# Variants of a minibinder against phosphoglycolate phosphatase

The target is phosphoglycolate phosphatase from Acidaminococcaceae.

Target sequence: MKYLFWDIDGTLLLTQRAGIDALKESMRIRYGKNDFEFSHSLAGRTDSFIIKNAITEIKGKCTASDAAGLLITYNKILPQFLATHKGSLLPNVNETLDFLSTKKDYCSALLTGNCSRAAYEKVSYYGVQKYFNYQLSTFGEISEDRKILAQAALQKLYVQNPEINSNDIYIIGDTPHDIMCANSIGVKCLIVTAGSSYTEAQLNEYKPWKIISCLPRNPQIFLDLLEE

Starting binder: SVFINLSIKGKMKFLEELAKDMKDNRIFKKYVDEKFQEIKEKYPDDEKAQEKILNEMIDVADDMSGTNDPARKKIEKRAN

The two are predicted to dock like this:
Amino acid sequence: MKYLFWDIDGTLLLTQRAGIDALKESMRIRYGKNDFEFSHSLAGRTDSFIIKNAITEIKGKCTASDAAGLLITYNKILPQFLATHKGSLLPNVNETLDFLSTKKDYCSALLTGNCSRAAYEKVSYYGVQKYFNYQLSTFGEISEDRKILAQAALQKLYVQNPEINSNDIYIIGDTPHDIMCANSIGVKCLIVTAGSSYTEAQLNEYKPWKIISCLPRNPQIFLDLLEE
Amino acid sequence: SVFINLSIKGKMKFLEELAKDMKDNRIFKKYVDEKFQEIKEKYPDDEKAQEKILNEMIDVADDMSGTNDPARKKIEKRAN
């Protein structure tokens, strides 16, 4: 059995800033902050990290009630931003996921900085929600630290399959954070650059297992790549 | 949410069980802990205040657990 842990933003799809704009509007609704400017890149960050830093920047601290409140506001308004911000799946994502789903020895799950409700809203909006094992998936509520998400994913997988070999575990992503997560738990990171905000040179510095420009049009080529 | 109709003790039990079954949702877990501590420390004998806080917590739980969350479905079976 091979296990593929997919990142969402920049790997499966691009929301055309629907997530960022929904989070900005959430800051306006809860704190009166018009057009809140994030102090760092959000790519590859967890929603827990983003929420904590945004609230701490305006309030000096972030309580559990602050984090929960901003998160549920964001969850409630995100769907309307997805509908208005003409995002799309990245090339060949649907065909690749569908082909994998016909193979008994492949399992897809999510490993994403998105919190669970937002992750589900995004994959559902673009019609790929049916391809993922949600029990094996990990989401941004676990930690501000993406490496802890990766550790939790590996732990859950080991409980279900104690004989799993790390060579049969893949993180599919588009950022240095995805590579660092995979390396920290000793699994393969496949980078797909089609939706990445990073150059191949920048990504290679983190020593991924492999880099490709996009998912192949023929999904058998993708499976052959994983079997190498 | 059907859980809004539970007794104060029933609401606390539901939220405690859901937080345990949703162990990967650290935001929700910390929120529940904070609110239970607030009830214990500030409102030990004020049932109206307790119920108001618990109802707010149930609204957060409904958002964060979703209707298809296995942990929530398991607890819903027990409550029905």

Every structure here is a prediction, and every outcome is inferred from those structures without any measurement.

## Helix 2 and the loop leading into it

Round 1 makes Y31A in the binder's helix 2, and it ranks far lower than the starting design. Tyr31 rests against the target's Ser65 and Ala68, whereas the alanine variant cannot be placed reliably. A methyl group is probably too short to cover these small residues.

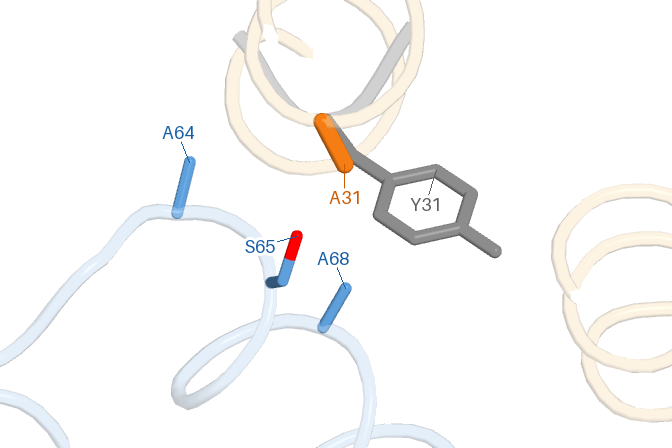
Y31A beside target Ala64, Ser65 and Ala68, with the old side chain gray, the new one orange and the target's residues blue. These views use one predicted model apiece and draw its polar contacts as dashes; the text counts only contacts that most of the models share.

In round 2, E34I, a turn further along, is predicted to be strongly deleterious. Binder Glu34 touches target Ala64 and hydrogen-bonds to the backbone and side chain of Ser65. An isoleucine side chain cannot accept hydrogen bonds, which may be why no convincing complex emerges.

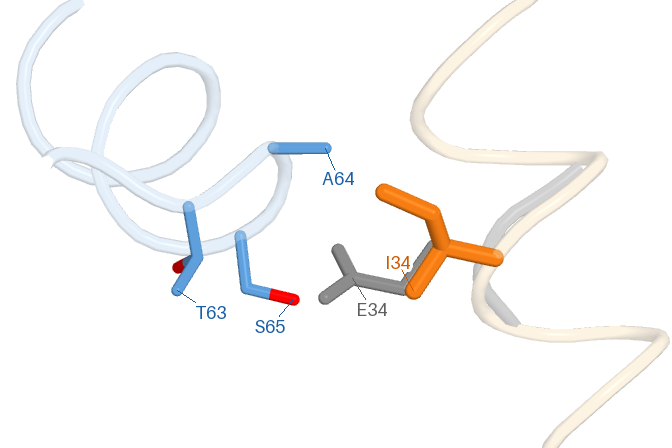
E34I laid onto the earlier design's pose, with target Thr63, Ala64 and Ser65.

Round 3 puts D24P in the loop before helix 2, at a large predicted loss. Binder Asp24 lies against target Ile142, and their backbones share a hydrogen bond. With proline the docking becomes uncertain, perhaps because its ring restricts the loop and removes the backbone NH.

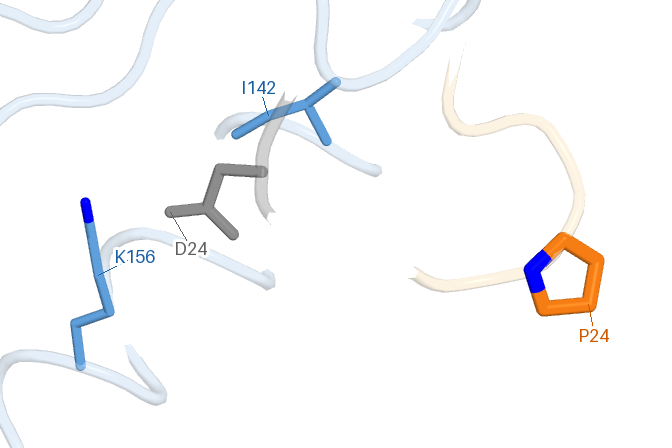
D24P laid onto the earlier design's pose, with target Ile142 and Lys156.

Round 4 tries D24E at the same position, and it is predicted to be beneficial. Glutamate keeps the contacts with target Ile142 and also reaches Lys156, forming a salt bridge. The extra methylene seems to bring the same negative charge within range of the lysine. This variant replaces the starting design as the current lead.

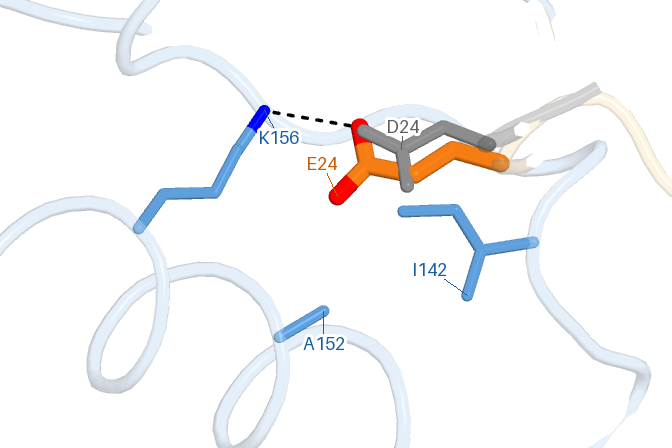
D24E with target Ile142, Ala152 and Lys156.

I27M, early in helix 2, ranks far lower in round 5. Binder Ile27 fits among target Ala67, Ala68, Leu71 and Glu141. Methionine keeps Leu71, touches Ser48 and makes a backbone hydrogen bond to Glu141, but it leaves the alanines, while binder Met64 loses target Ile72. A compact, branched side chain apparently fits here better than a long, flexible one.

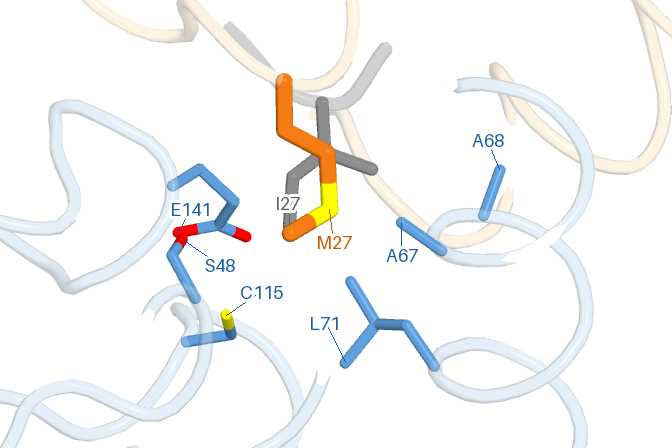
I27M among target Ser48, Ala67, Ala68, Leu71, Cys115 and Glu141.

## Across helices 2, 3 and 4

Round 6 makes D69E in helix 4, which is predicted to be neutral and is not kept. Neither acid has a lasting contact with the target. Elsewhere, binder Asn68 gains target Tyr120 as binder Tyr31 loses target Ser65, shifts that may offset each other.

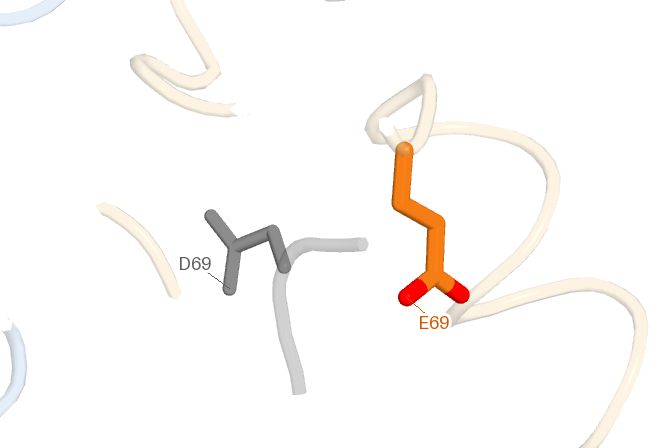
D69E with the old binder laid onto the new pose and no target residue near enough to draw.

A large predicted loss follows M64Y, in helix 3, in round 7. Binder Met64 sits on a hydrophobic patch of target Ala68, Leu71 and Ile72, and the tyrosine variant has no well-defined placement. A rigid ring with a polar tip probably cannot adapt to that patch as methionine does.

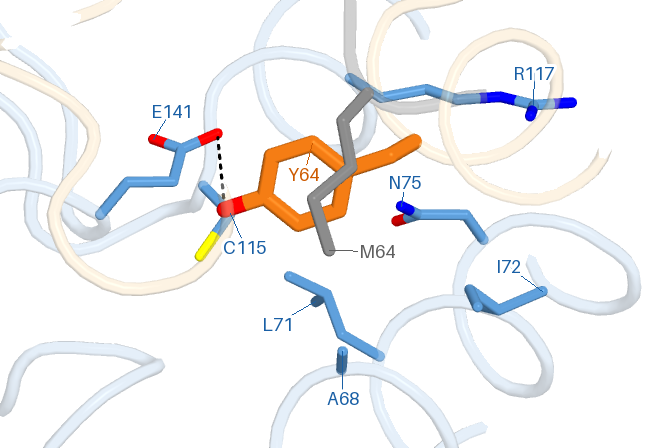
M64Y with nearby target residues including Ala68, Leu71, Ile72 and Asn75.

Round 8 combines loop and helix 2 mutations in E24F+I27V, and ranks far below the current lead. No reliable complex is predicted. Phenylalanine cannot form the salt bridge to target Lys156, and valine offers less bulk to the surface around target Ala67 and Leu71. Either or both could be responsible.

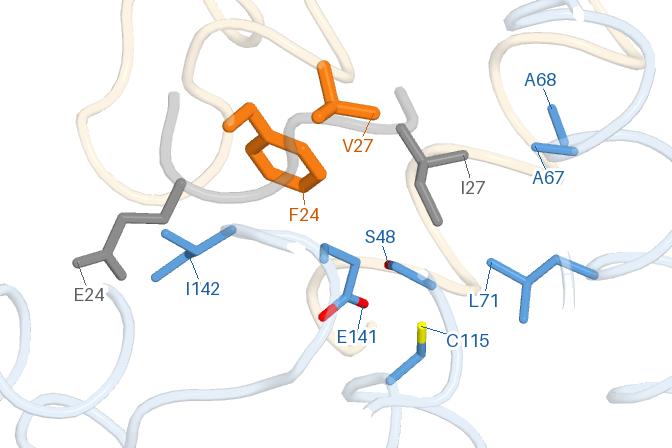
E24F+I27V with target residues including Ala67, Ala68, Leu71, Glu141 and Ile142.

K35E reverses a charge on helix 2 in round 9 and is predicted to be strongly deleterious. Binder Lys35 only grazes target Ser65, yet the variant has no settled position on the target. So slight a contact does not explain the loss, though another acid beside binder Glu34 might upset the local electrostatics.

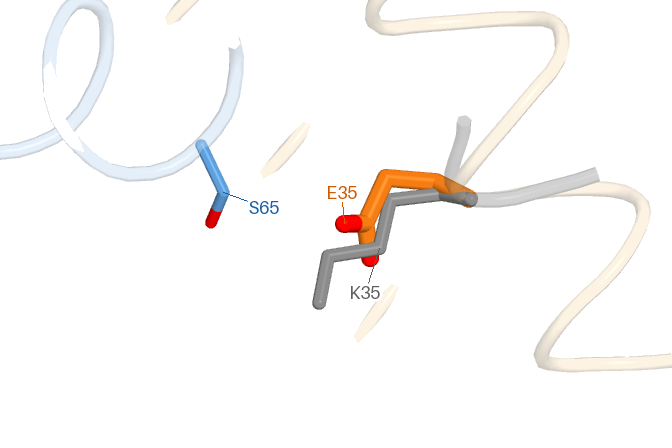
K35E beside target Ser65.

Round 10, E24Y+E34I, also brings a large predicted loss. The mutations remove the carboxylates that engage target Lys156 and the Ala64–Ser65 segment, and the binder's placement becomes doubtful. E34I was already damaging alone, so this says little about tyrosine at position 24.

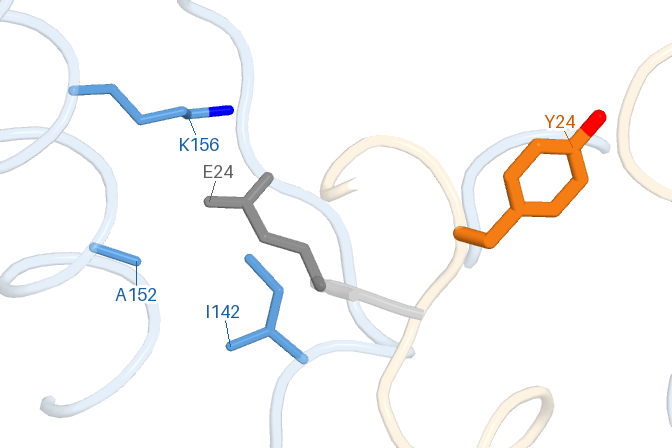
E24Y laid onto the earlier design's pose, with target Ile142, Ala152 and Lys156.

## The loop after helix 3 and the surrounding helices

Round 11 pairs two loop mutations, F3H+G66V, and ranks higher. Binder position 3 makes no persistent target contact with either side chain. Gly66 makes none either, but Val66 lies against target Arg117 and Tyr120. Nearby, binder Asp63 now touches target Arg117, binder Thr67 meets target Tyr134, and the backbone of binder Met64 hydrogen-bonds to target Ser116.

Valine plausibly supplies a nonpolar surface for the arginine's aliphatic stem and the tyrosine ring, although its effect cannot be separated from that of F3H. Both mutations join D24E in the current lead.

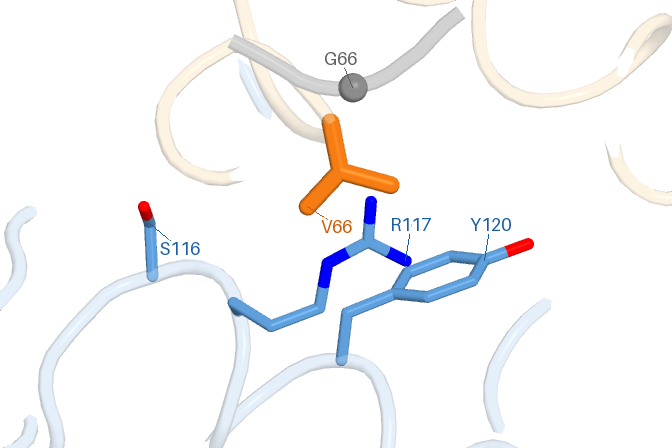
G66V with target Ser116, Arg117 and Tyr120.

In round 12, I27E+E76D, in helices 2 and 4, is predicted to be highly deleterious. Binder Glu27 holds none of isoleucine's contacts, and the binder docks differently. Position 76 has no stable target contact before or after. The cost of burying a charge near target Leu71 and Glu141 is the likelier cause, but neither mutation is tested alone.

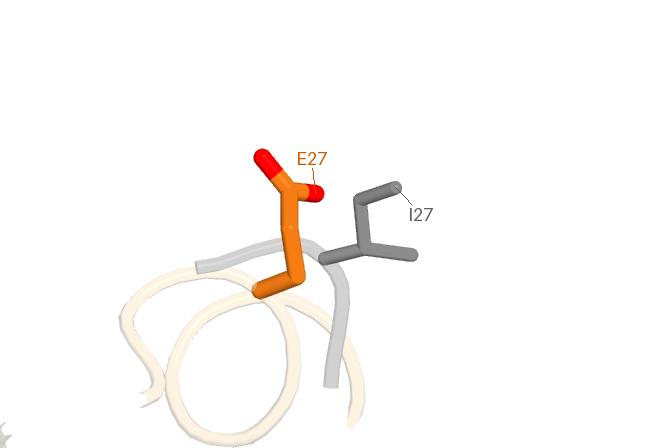
I27E with the old binder laid onto the new pose and no target residue close enough to show.

Round 13 repeats E34I on the current lead, and again it ranks far lower. Binder Ile34 still touches target Ala64, but the hydrogen bonds to Ala64 and Ser65 are gone. Binder Asn25 gains a hydrogen bond to target Glu141, and binder Asp63 a salt bridge to target Arg117. These apparently cannot replace a carboxylate at the start of a target helix, where exposed backbone NH groups favor an acceptor.

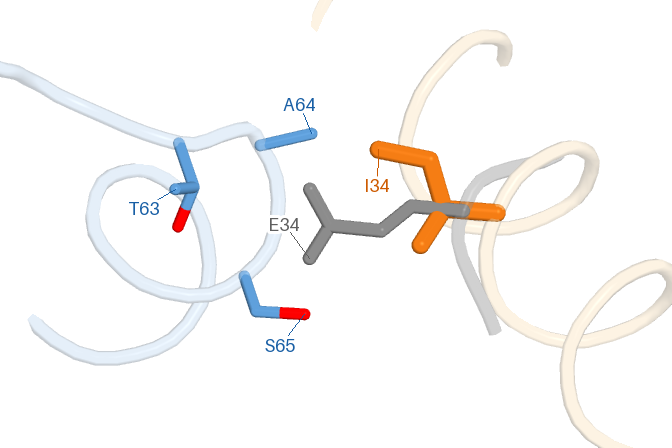
E34I with target Thr63, Ala64 and Ser65.

V66F enlarges the loop residue in round 14, with a neutral predicted effect. Phenylalanine keeps target Tyr120 and trades Arg117 for Ser116 and Tyr134. Meanwhile, binder Asp63 loses its packing against target Arg117, and binder Met64 loses target Ile72 and the hydrogen bond to Ser116. The ring seems to gain contacts at its neighbors' expense, and valine stays.

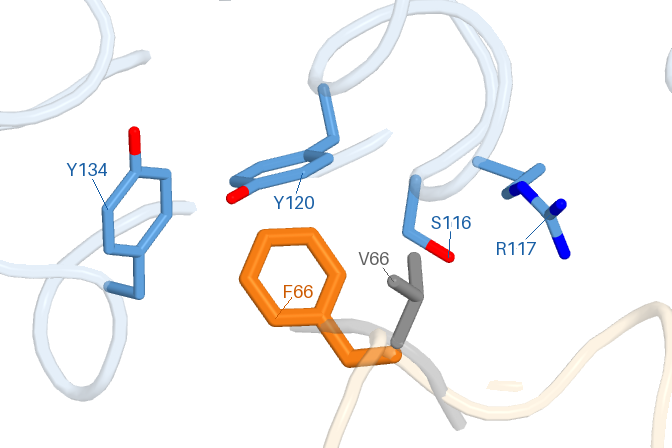
V66F with target Ser116, Arg117, Tyr120 and Tyr134.

Round 15 returns to D69E in helix 4, and this time it gives a large predicted gain. Neither Asp69 nor Glu69 of the binder engages the target consistently, so the contacts offer no explanation. The same mutation was neutral before F3H+G66V, which suggests that its effect depends on the surrounding sequence. It is carried into the current lead.

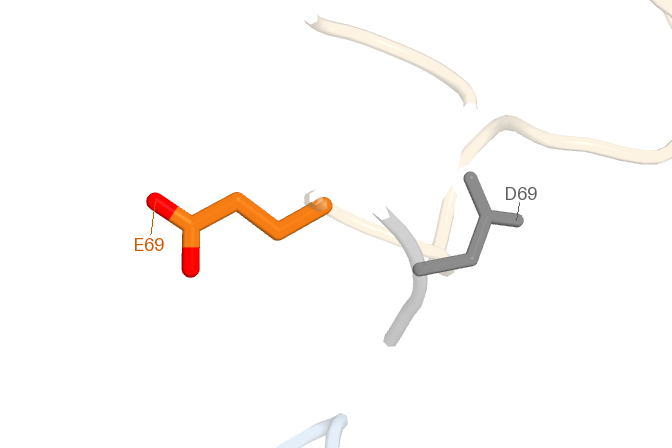
D69E, with no target residue close enough to draw.

In round 16, D62G+D63L in helix 3 ranks much lower. Binder position 62 merely brushes target Arg117 either way. Leu63 lies against target Ile72, Asn75 and Arg117 but lacks Asp63's hydrogen bonds to Asn75 and, through the backbone, Arg117. Binder Met64 loses target Ile72, while binder Thr67 gains target Ser116. The missing hydrogen bonds and a helix loosened by glycine could both contribute.

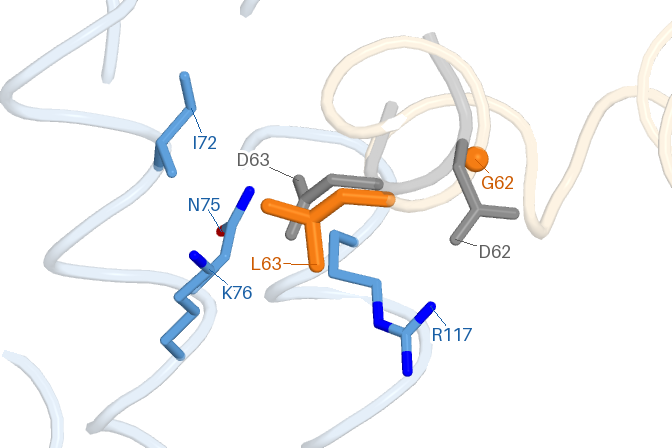
D62G+D63L with target Ile72, Asn75, Lys76 and Arg117.

Round 17 places I27W+E34P in helix 2, and the predicted loss is large. Binder Trp27 keeps target Ala67 and Glu141, reaches Ala64 and hydrogen-bonds to Ser48, but gives up Ala68 and Leu71. Binder Pro34 retains none of glutamate's contacts and may distort the helix.

Elsewhere, binder Arg26 rearranges against target Glu141, and binder Lys30 meets target Ala64. Binder Asp63 and Met64 lose target Ile72 and Leu71, respectively. The interface appears to shift, and either mutation could drive it.

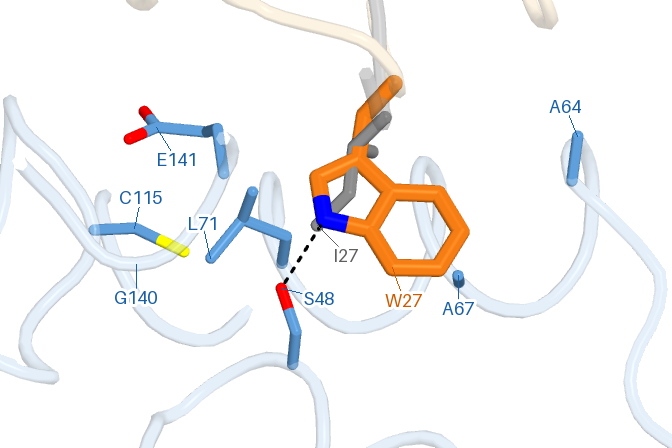
I27W with target residues including Ser48, Ala64, Ala67, Leu71 and Glu141.

## The whole interface

The best design overall comes from round 15 and carries F3H+D24E+G66V+D69E. It ranks far higher than the start, and its interface is predicted with confidence.

Final binder: SVHINLSIKGKMKFLEELAKDMKENRIFKKYVDEKFQEIKEKYPDDEKAQEKILNEMIDVADDMSVTNEPARKKIEKRAN

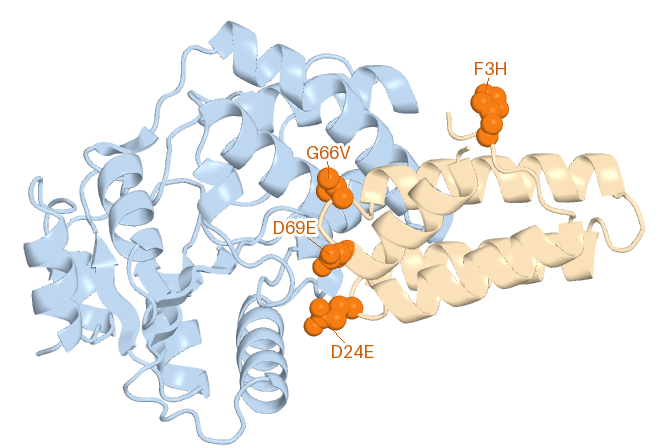
The final complex, with the target pale blue, the binder pale orange and the side chains that differ from the start as orange spheres.

The predictions favor a closely fitted hydrophobic center, with binder Ile27, Tyr31, Val60 and Met64 covering the target helix that bears Ala67, Ala68, Leu71 and Ile72. Among the side chains tried, they prefer branched isoleucine at 27, an aromatic ring at 31 and flexible methionine at 64.

Around that center they favor specific polar partners: binder Glu24 for target Lys156, binder Glu34 and Lys35 for target Ser65, and binder Asp63 for target Asn75. Binder Arg26 adds a backbone hydrogen bond to target Glu141. At binder position 66, valine and phenylalanine serve about equally against target Tyr120. Glu69 is favored in the binder carrying His3 and Val66, for reasons the contacts do not reveal.

The predictions argue against shrinking binder Tyr31, reshaping Ile27 or Met64, removing the carboxylate at 34, reversing the charge at 35 and putting proline at 24. Aromatics at 24, a charge at 27, and glycine or proline in the contacting helices also warrant caution, though each appears only alongside another mutation.